The target is the CRISPR-associated endoribonuclease Cas2 from Caloramator, a member of a family that helps microbes store fragments of invading DNA.

Target sequence: MIKGIISYDISIDRYRNKLSRILSNYCTRIQYSVYQFELDEKIYKDMLKKIEAFYRNYLRYAYTSANIDDITRSIYIFLLCEGCFNRKIVFDKRVKNSNREMII

Starting minibinder, 78 residues: SMEEQARQVIKNTAILIRKISPNDGKVLAKVKEVEAMTSIKDQVMFLKELKKEVKGTPKQMDILSDMIQVLLDYLEEQ

Structure prediction before any mutation:
Amino acid sequence: MIKGIISYDISIDRYRNKLSRILSNYCTRIQYSVYQFELDEKIYKDMLKKIEAFYRNYLRYAYTSANIDDITRSIYIFLLCEGCFNRKIVFDKRVKNSNREMII
Amino acid sequence: SMEEQARQVIKNTAILIRKISPNDGKVLAKVKEVEAMTSIKDQVMFLKELKKEVKGTPKQMDILSDMIQVLLDYLEEQ
């Protein structure tokens, strides 16, 4: 099993939605642009091929724009060992404060 | 189309090089040369070599490299 996290910053809405749809076939969404996965090697490689194909298409479209400086275009994949994957520390004032809705 | 996108990226690459090198007569002459080409493959290979003579900020050079890589990837897909 290959385990990890994908984080991305894709500013063009239709492409961000397309990436989210692709990742939803492989991953669990943990934040707006953050996904976690636990995949066998064959499925992990299939996911990578789809992400790479997406990214080439996105860049080609993005660079037809005159406003490239406003276009975010990054995808990070972090591979984690089993021990690291199972130990998550969460700091979230809203979650902490849903028992913790005292921060108003 | 993909070809229209590639031609637009080539056009934007030439615009960026002019912006980086407004007073570099040798670079600007080469930009005119590539703009006169009709073959996408010839233009992309020329831009790849021309980038070696372009001296921009780190951000400008990263964008230029990305644009050229996009064009190289397009050629490979053809």

The site is a helical stretch of the target bearing Tyr55, Arg56, Leu59, Arg60, Tyr61, Tyr63 and Thr64, followed by the loop residues Ser65, Ile68, Asp69, Ile71 and Arg73. The binder faces it with helices 1 and 4. All structures and binding effects here are computed, not measured. Each variant carries a mutation in the binder and is compared with the parent, the best design up to that point.

Is the V9A variant a weaker or stronger partner for the target?

Prediction: Much weaker, it appears. In the parent, Val9 on helix 1 rests against the ring of target Tyr63. With alanine, the binder cannot be placed reliably on the target, so no new contacts can be read. Losing the branched side chain probably leaves a gap beside the ring. Val9 stays.

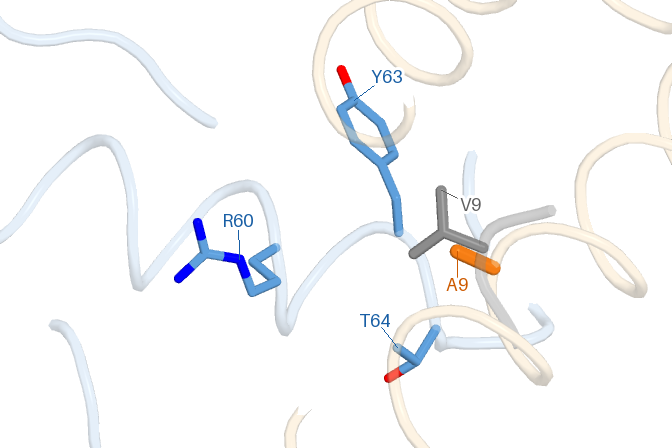
V9A near target Arg60, Tyr63 and Thr64, with the old side chain in gray, the new one in orange and target residues in blue. These views use one predicted model apiece and draw its polar contacts as dashes; some don't hold up in repeat predictions, and the text doesn't count them.

Is Q5L likely to strengthen binding?

Prediction: No, it probably weakens it. Gln5 on helix 1 lies against target Arg60 and Thr64 and hydrogen-bonds to the arginine. Leucine has no polar group and keeps only the Thr64 contact. Elsewhere, binder Met2 reaches Arg60, Asn12 bonds to the backbone of target Ser65, and Lys19 replaces Lys59 as the partner of target Asp69. Binder Val70 and Asp73 lose touch with target Tyr63 and Arg56, respectively. This exposed spot may prefer a polar side chain, and the parent keeps Gln5.

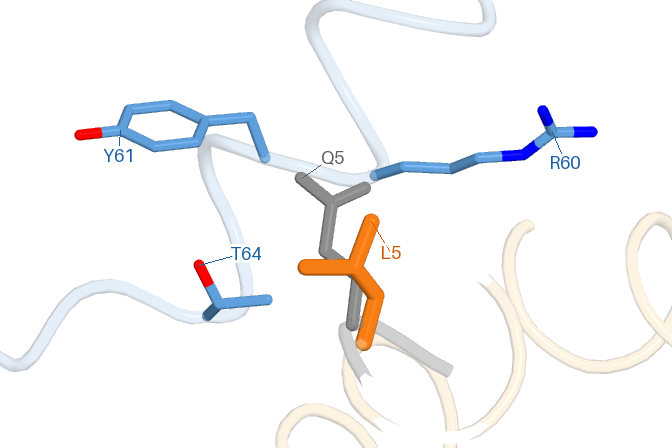
Q5L beside target Arg60, Tyr61 and Thr64.

Should I expect N12Y to leave binding to the target intact, or change it?

Prediction: Change it, greatly for the worse. Asn12 on helix 1 hydrogen-bonds to the backbone of target Tyr63 and Thr64, and the tyrosine variant yields no trustworthy model of the complex. A short amide can sit close to a main chain, where a large ring probably neither fits nor makes the same bonds. The mutation is dropped.

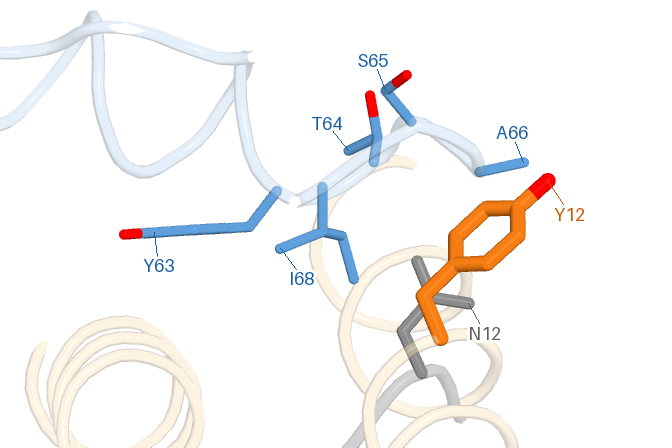
N12Y with target Tyr63, Thr64, Ser65, Ala66 and Ile68.

Could you tell me whether M67A tends to improve or spoil binding?

Prediction: It tends to spoil it. Met67 on helix 4 leans on target Tyr63, and with alanine the binder's placement becomes uncertain. Methionine is long and flexible enough to mold around an aromatic ring, so shortening it likely removes part of that ring's hydrophobic seat, as at position 9. Met67 is retained.

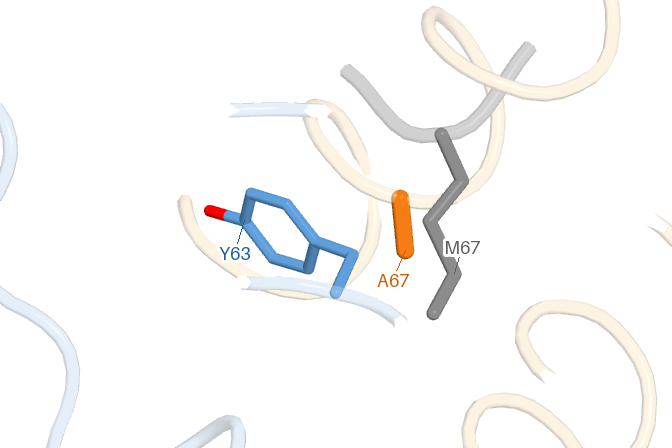
M67A next to target Tyr63.

Is I63Y expected to be affinity-enhancing or affinity-reducing?

Prediction: Expected to be enhancing. Binder Ile63 on helix 4 only grazes target Tyr63, Ile68 and Asp69. The new tyrosine settles against these and target Arg73, and hydrogen-bonds to the backbone of Ile68 and Asp69. A long ring with a polar tip seems well suited to reaching this loop.

Around it, binder Asn12 gains a bond to the backbone of target Ser65, Leu16 meets target Ile68, and Asp66 forms a salt bridge with target Arg73. Binder Lys59 loses its bridge to Asp69, while Val70 and Asp73 slip away from target Tyr63 and Arg56. This variant becomes the parent.

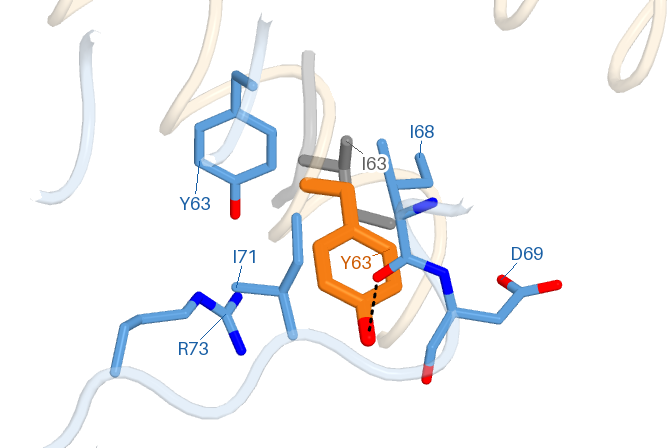
I63Y among target Tyr63, Ile68, Asp69, Ile71 and Arg73.

On this new parent, does Q5L make a weaker or stronger partner?

Prediction: Weaker, it appears. Here Gln5 touches target Arg60 and Thr64 without a hydrogen bond, and leucine touches the same residues. The contacts do not explain the setback, which suggests that the lost bond was not the whole story earlier either. Gln5 stays.

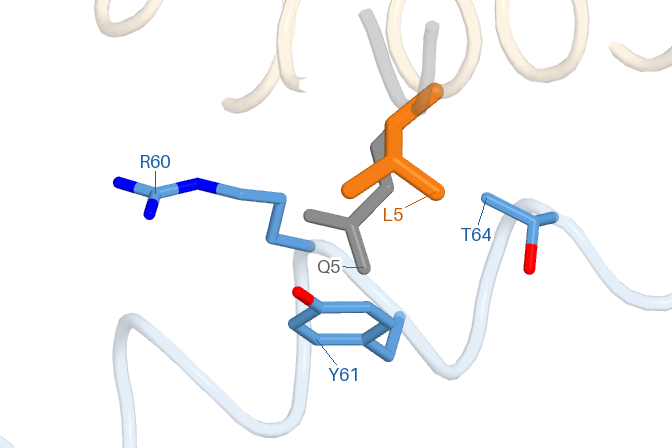
Q5L with target Arg60, Tyr61 and Thr64.

Is A6V likely to strengthen binding?

Prediction: Yes, likely. Ala6 on helix 1 has no consistent contact with the target, whereas valine reaches target Arg60. Binder Gln5 regains its hydrogen bond to that arginine, although Glu77 loses its salt bridge to it. Arginine has a hydrocarbon stem beneath its charged tip, and a slightly larger nonpolar neighbor may help hold it in place. A6V is carried forward.

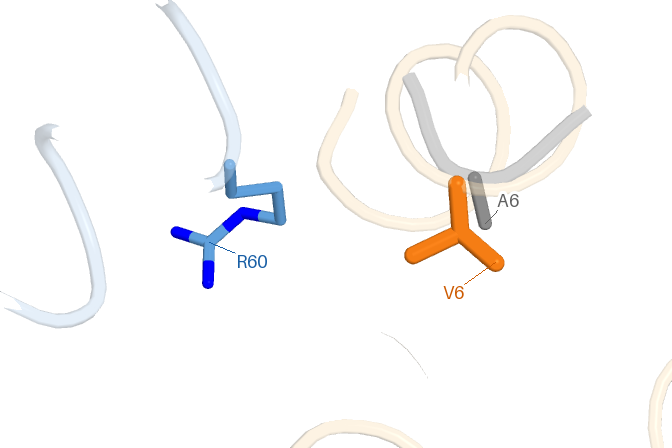
A6V beside target Arg60.

Should I expect D73P to leave binding intact, or change it?

Prediction: Change it, much for the worse. Binder Asp73 only brushes target Arg56, and proline makes no lasting contact. So small a loss hardly accounts for the result. More likely, proline distorts helix 4, because it lacks the backbone hydrogen needed for helical bonding. The parent is unchanged.

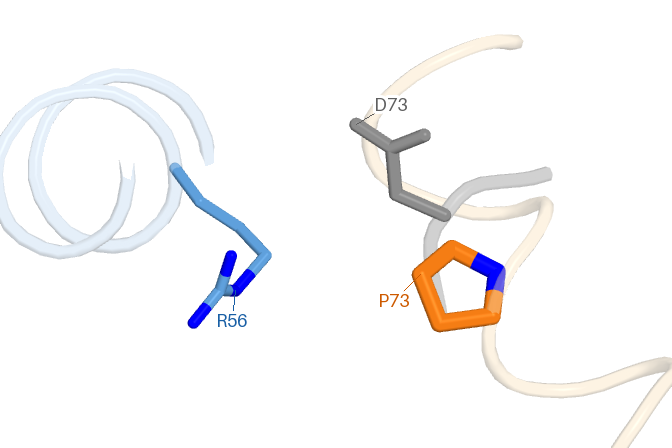
D73P near target Arg56.

Would you let me know whether Y63I tends to improve or spoil binding?

Prediction: It tends to spoil it. Returning binder position 63 to isoleucine preserves contact with target Tyr63, but gives up Ile68, Asp69 and Arg73, along with the hydrogen bond to the Ile68 backbone. The reversal supports the idea that tyrosine's reach into the loop matters, with Val6 present as well. The tyrosine stays.

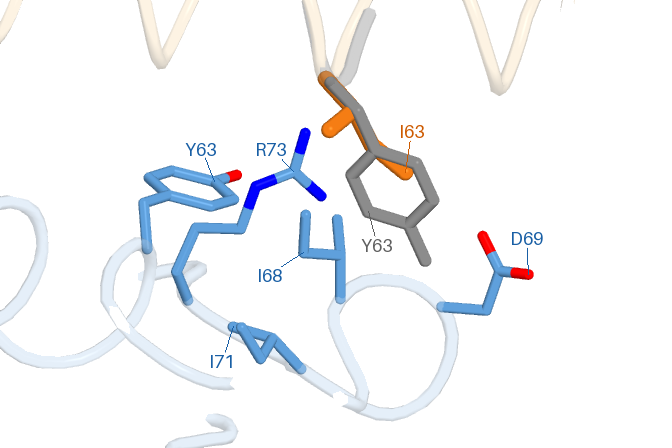
Y63I among target Tyr63, Ile68, Asp69, Ile71 and Arg73.

Is D62S expected to be affinity-enhancing or affinity-reducing?

Prediction: Expected to be neither. Asp62 on helix 4 is barely within reach of target Arg73, and serine forms a hydrogen bond to it. An exposed bond competes with water, and its benefit may be offset by removing a negative charge near the arginine. Asp62 is kept.

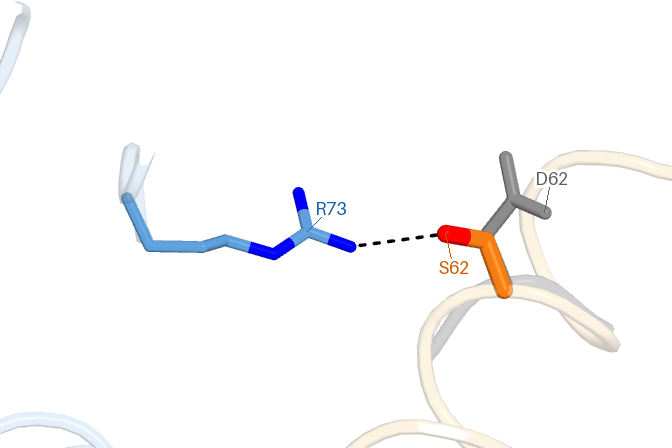
D62S next to target Arg73.

Is the D73W variant a weaker or stronger partner for the target?

Prediction: Stronger, it appears. Where binder Asp73 merely skims target Arg56, tryptophan spreads across target Tyr55, Arg56 and Leu59. Binder Glu76 also gains a salt bridge to Arg56. The broad indole ring can cover nonpolar surface and lie along an arginine while, unlike proline, fitting into a helix. That coverage probably outweighs the lost charge, and D73W joins the parent.

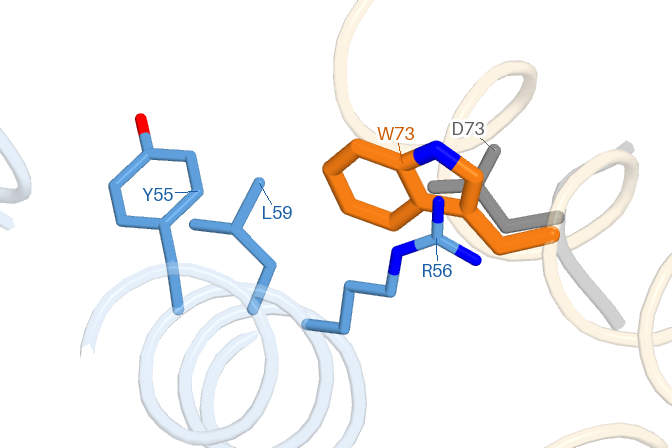
D73W with target Tyr55, Arg56 and Leu59.

Is E77N likely to strengthen binding?

Prediction: No, it is probably neutral. Glu77, at the end of helix 4, forms a salt bridge with target Arg56, and the shorter, uncharged asparagine has no steady contact. The bridge may be dispensable because binder Glu76 and Trp73 also engage that arginine in the parent. Glu77 remains.

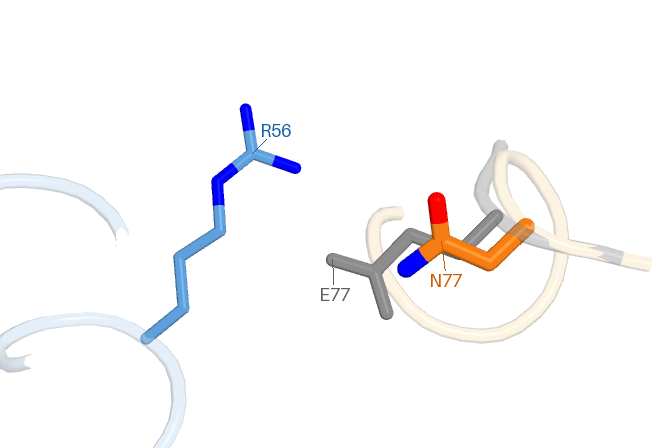
E77N near target Arg56.

Should I expect M2E to leave binding intact, or change it?

Prediction: Leave it intact. Met2, at the start of helix 1, rests on target Arg60. Glutamate keeps that contact and adds a salt bridge, but at an exposed helix end, pairing with arginine may be little better than being surrounded by water. The mutation is not adopted.

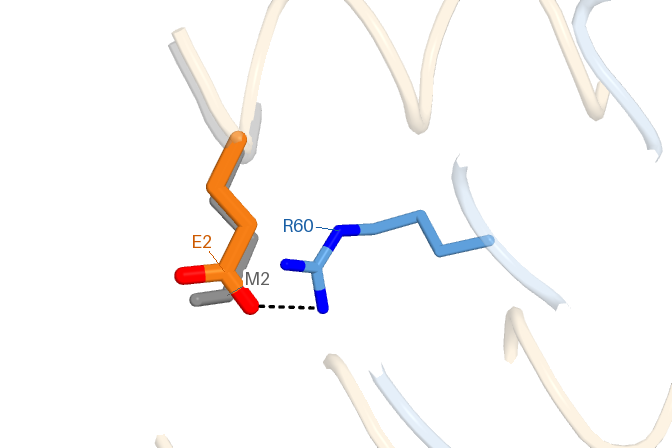
M2E beside target Arg60.

Can you tell me whether K59R tends to improve or spoil binding?

Prediction: It seems to do neither. Binder Lys59 on helix 4 is by now only in marginal contact with target Asp69, and arginine finds no regular partner. Swapping positive side chains at the fringe of the interface apparently matters little, and Lys59 stays.

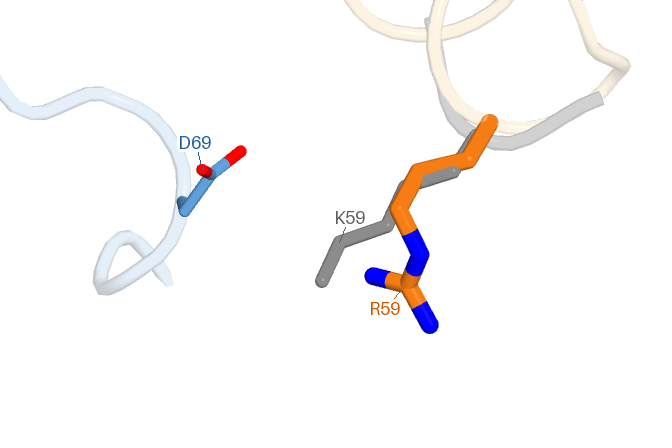
K59R near target Asp69.

Is E77K expected to be affinity-enhancing or affinity-reducing?

Prediction: Expected to be neither. Lysine at binder position 77 gives up the salt bridge to target Arg56 and makes no steady contact instead. Even a reversed charge is tolerated, perhaps because the side chain can turn toward water. This agrees with E77N, and the parent again keeps its glutamate.

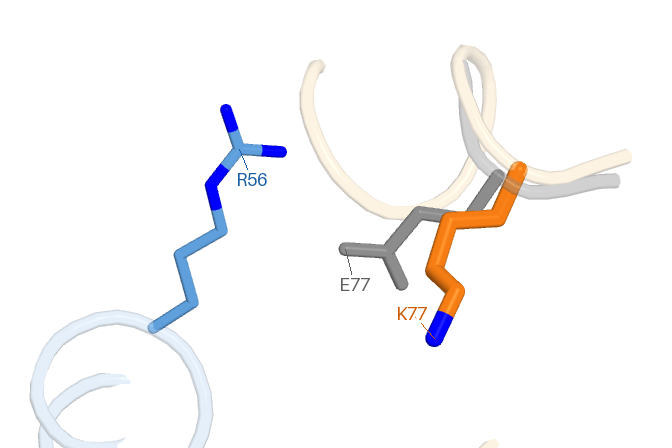
E77K near target Arg56.

Is the V70A variant a weaker or stronger partner for the target?

Prediction: Apparently neither. Val70 on helix 4 sits against target Leu59 and Arg60, and alanine still touches both. Binder Asp66 picks up contact with Leu59, while binder Tyr63 loses its hydrogen bond to the backbone of target Ile68. The helices may be close enough here for a methyl group to suffice. Val70 is retained.

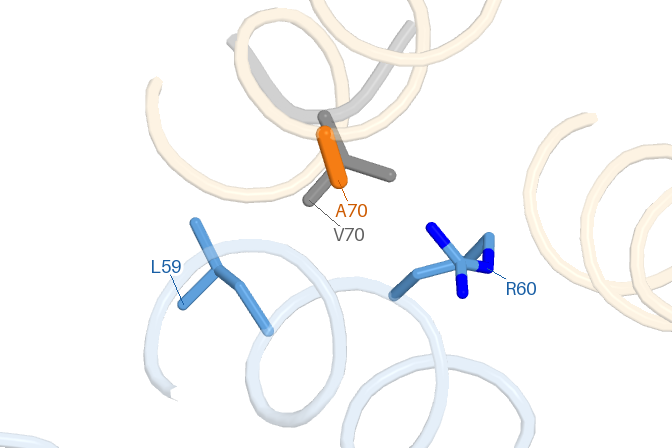
V70A with target Leu59 and Arg60.

The best design overall is A6V/I63Y/D73W. It is predicted to bind far better than the starting design, and its interface is modelled with confidence.

Final sequence: SMEEQVRQVIKNTAILIRKISPNDGKVLAKVKEVEAMTSIKDQVMFLKELKKEVKGTPKQMDYLSDMIQVLLWYLEEQ

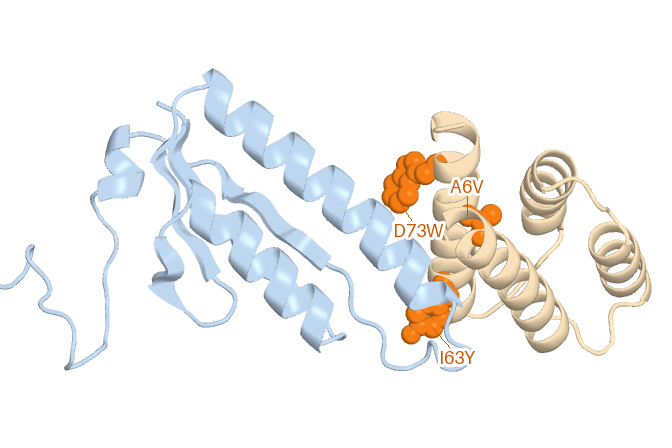
The final complex, with the target in pale blue, the binder in pale orange and the side chains that differ from the start as orange spheres.

For this target, the predictions favor a hydrophobic seat for its Tyr63, formed by binder Val9 and Met67, and a compact amide at binder position 12 to bond with the nearby target backbone. They favor aromatic residues on helix 4: tyrosine at 63 to reach the loop around target Ile68 and Asp69, and tryptophan at 73 to cover target Tyr55, Arg56 and Leu59. Near target Arg60, they prefer glutamine to leucine at binder position 5 and valine to alanine at 6, although the valine's own contact does not persist in the final model.

The changes to avoid, by the same predictions, are trimming binder positions 9 or 67 to alanine, putting a bulky ring at 12, and placing proline at 73 in helix 4. Position 70 accepts valine or alanine, and the polar or charged substitutions tried at 2, 59, 62 and 77 make little predicted difference, even when they add or remove a salt bridge.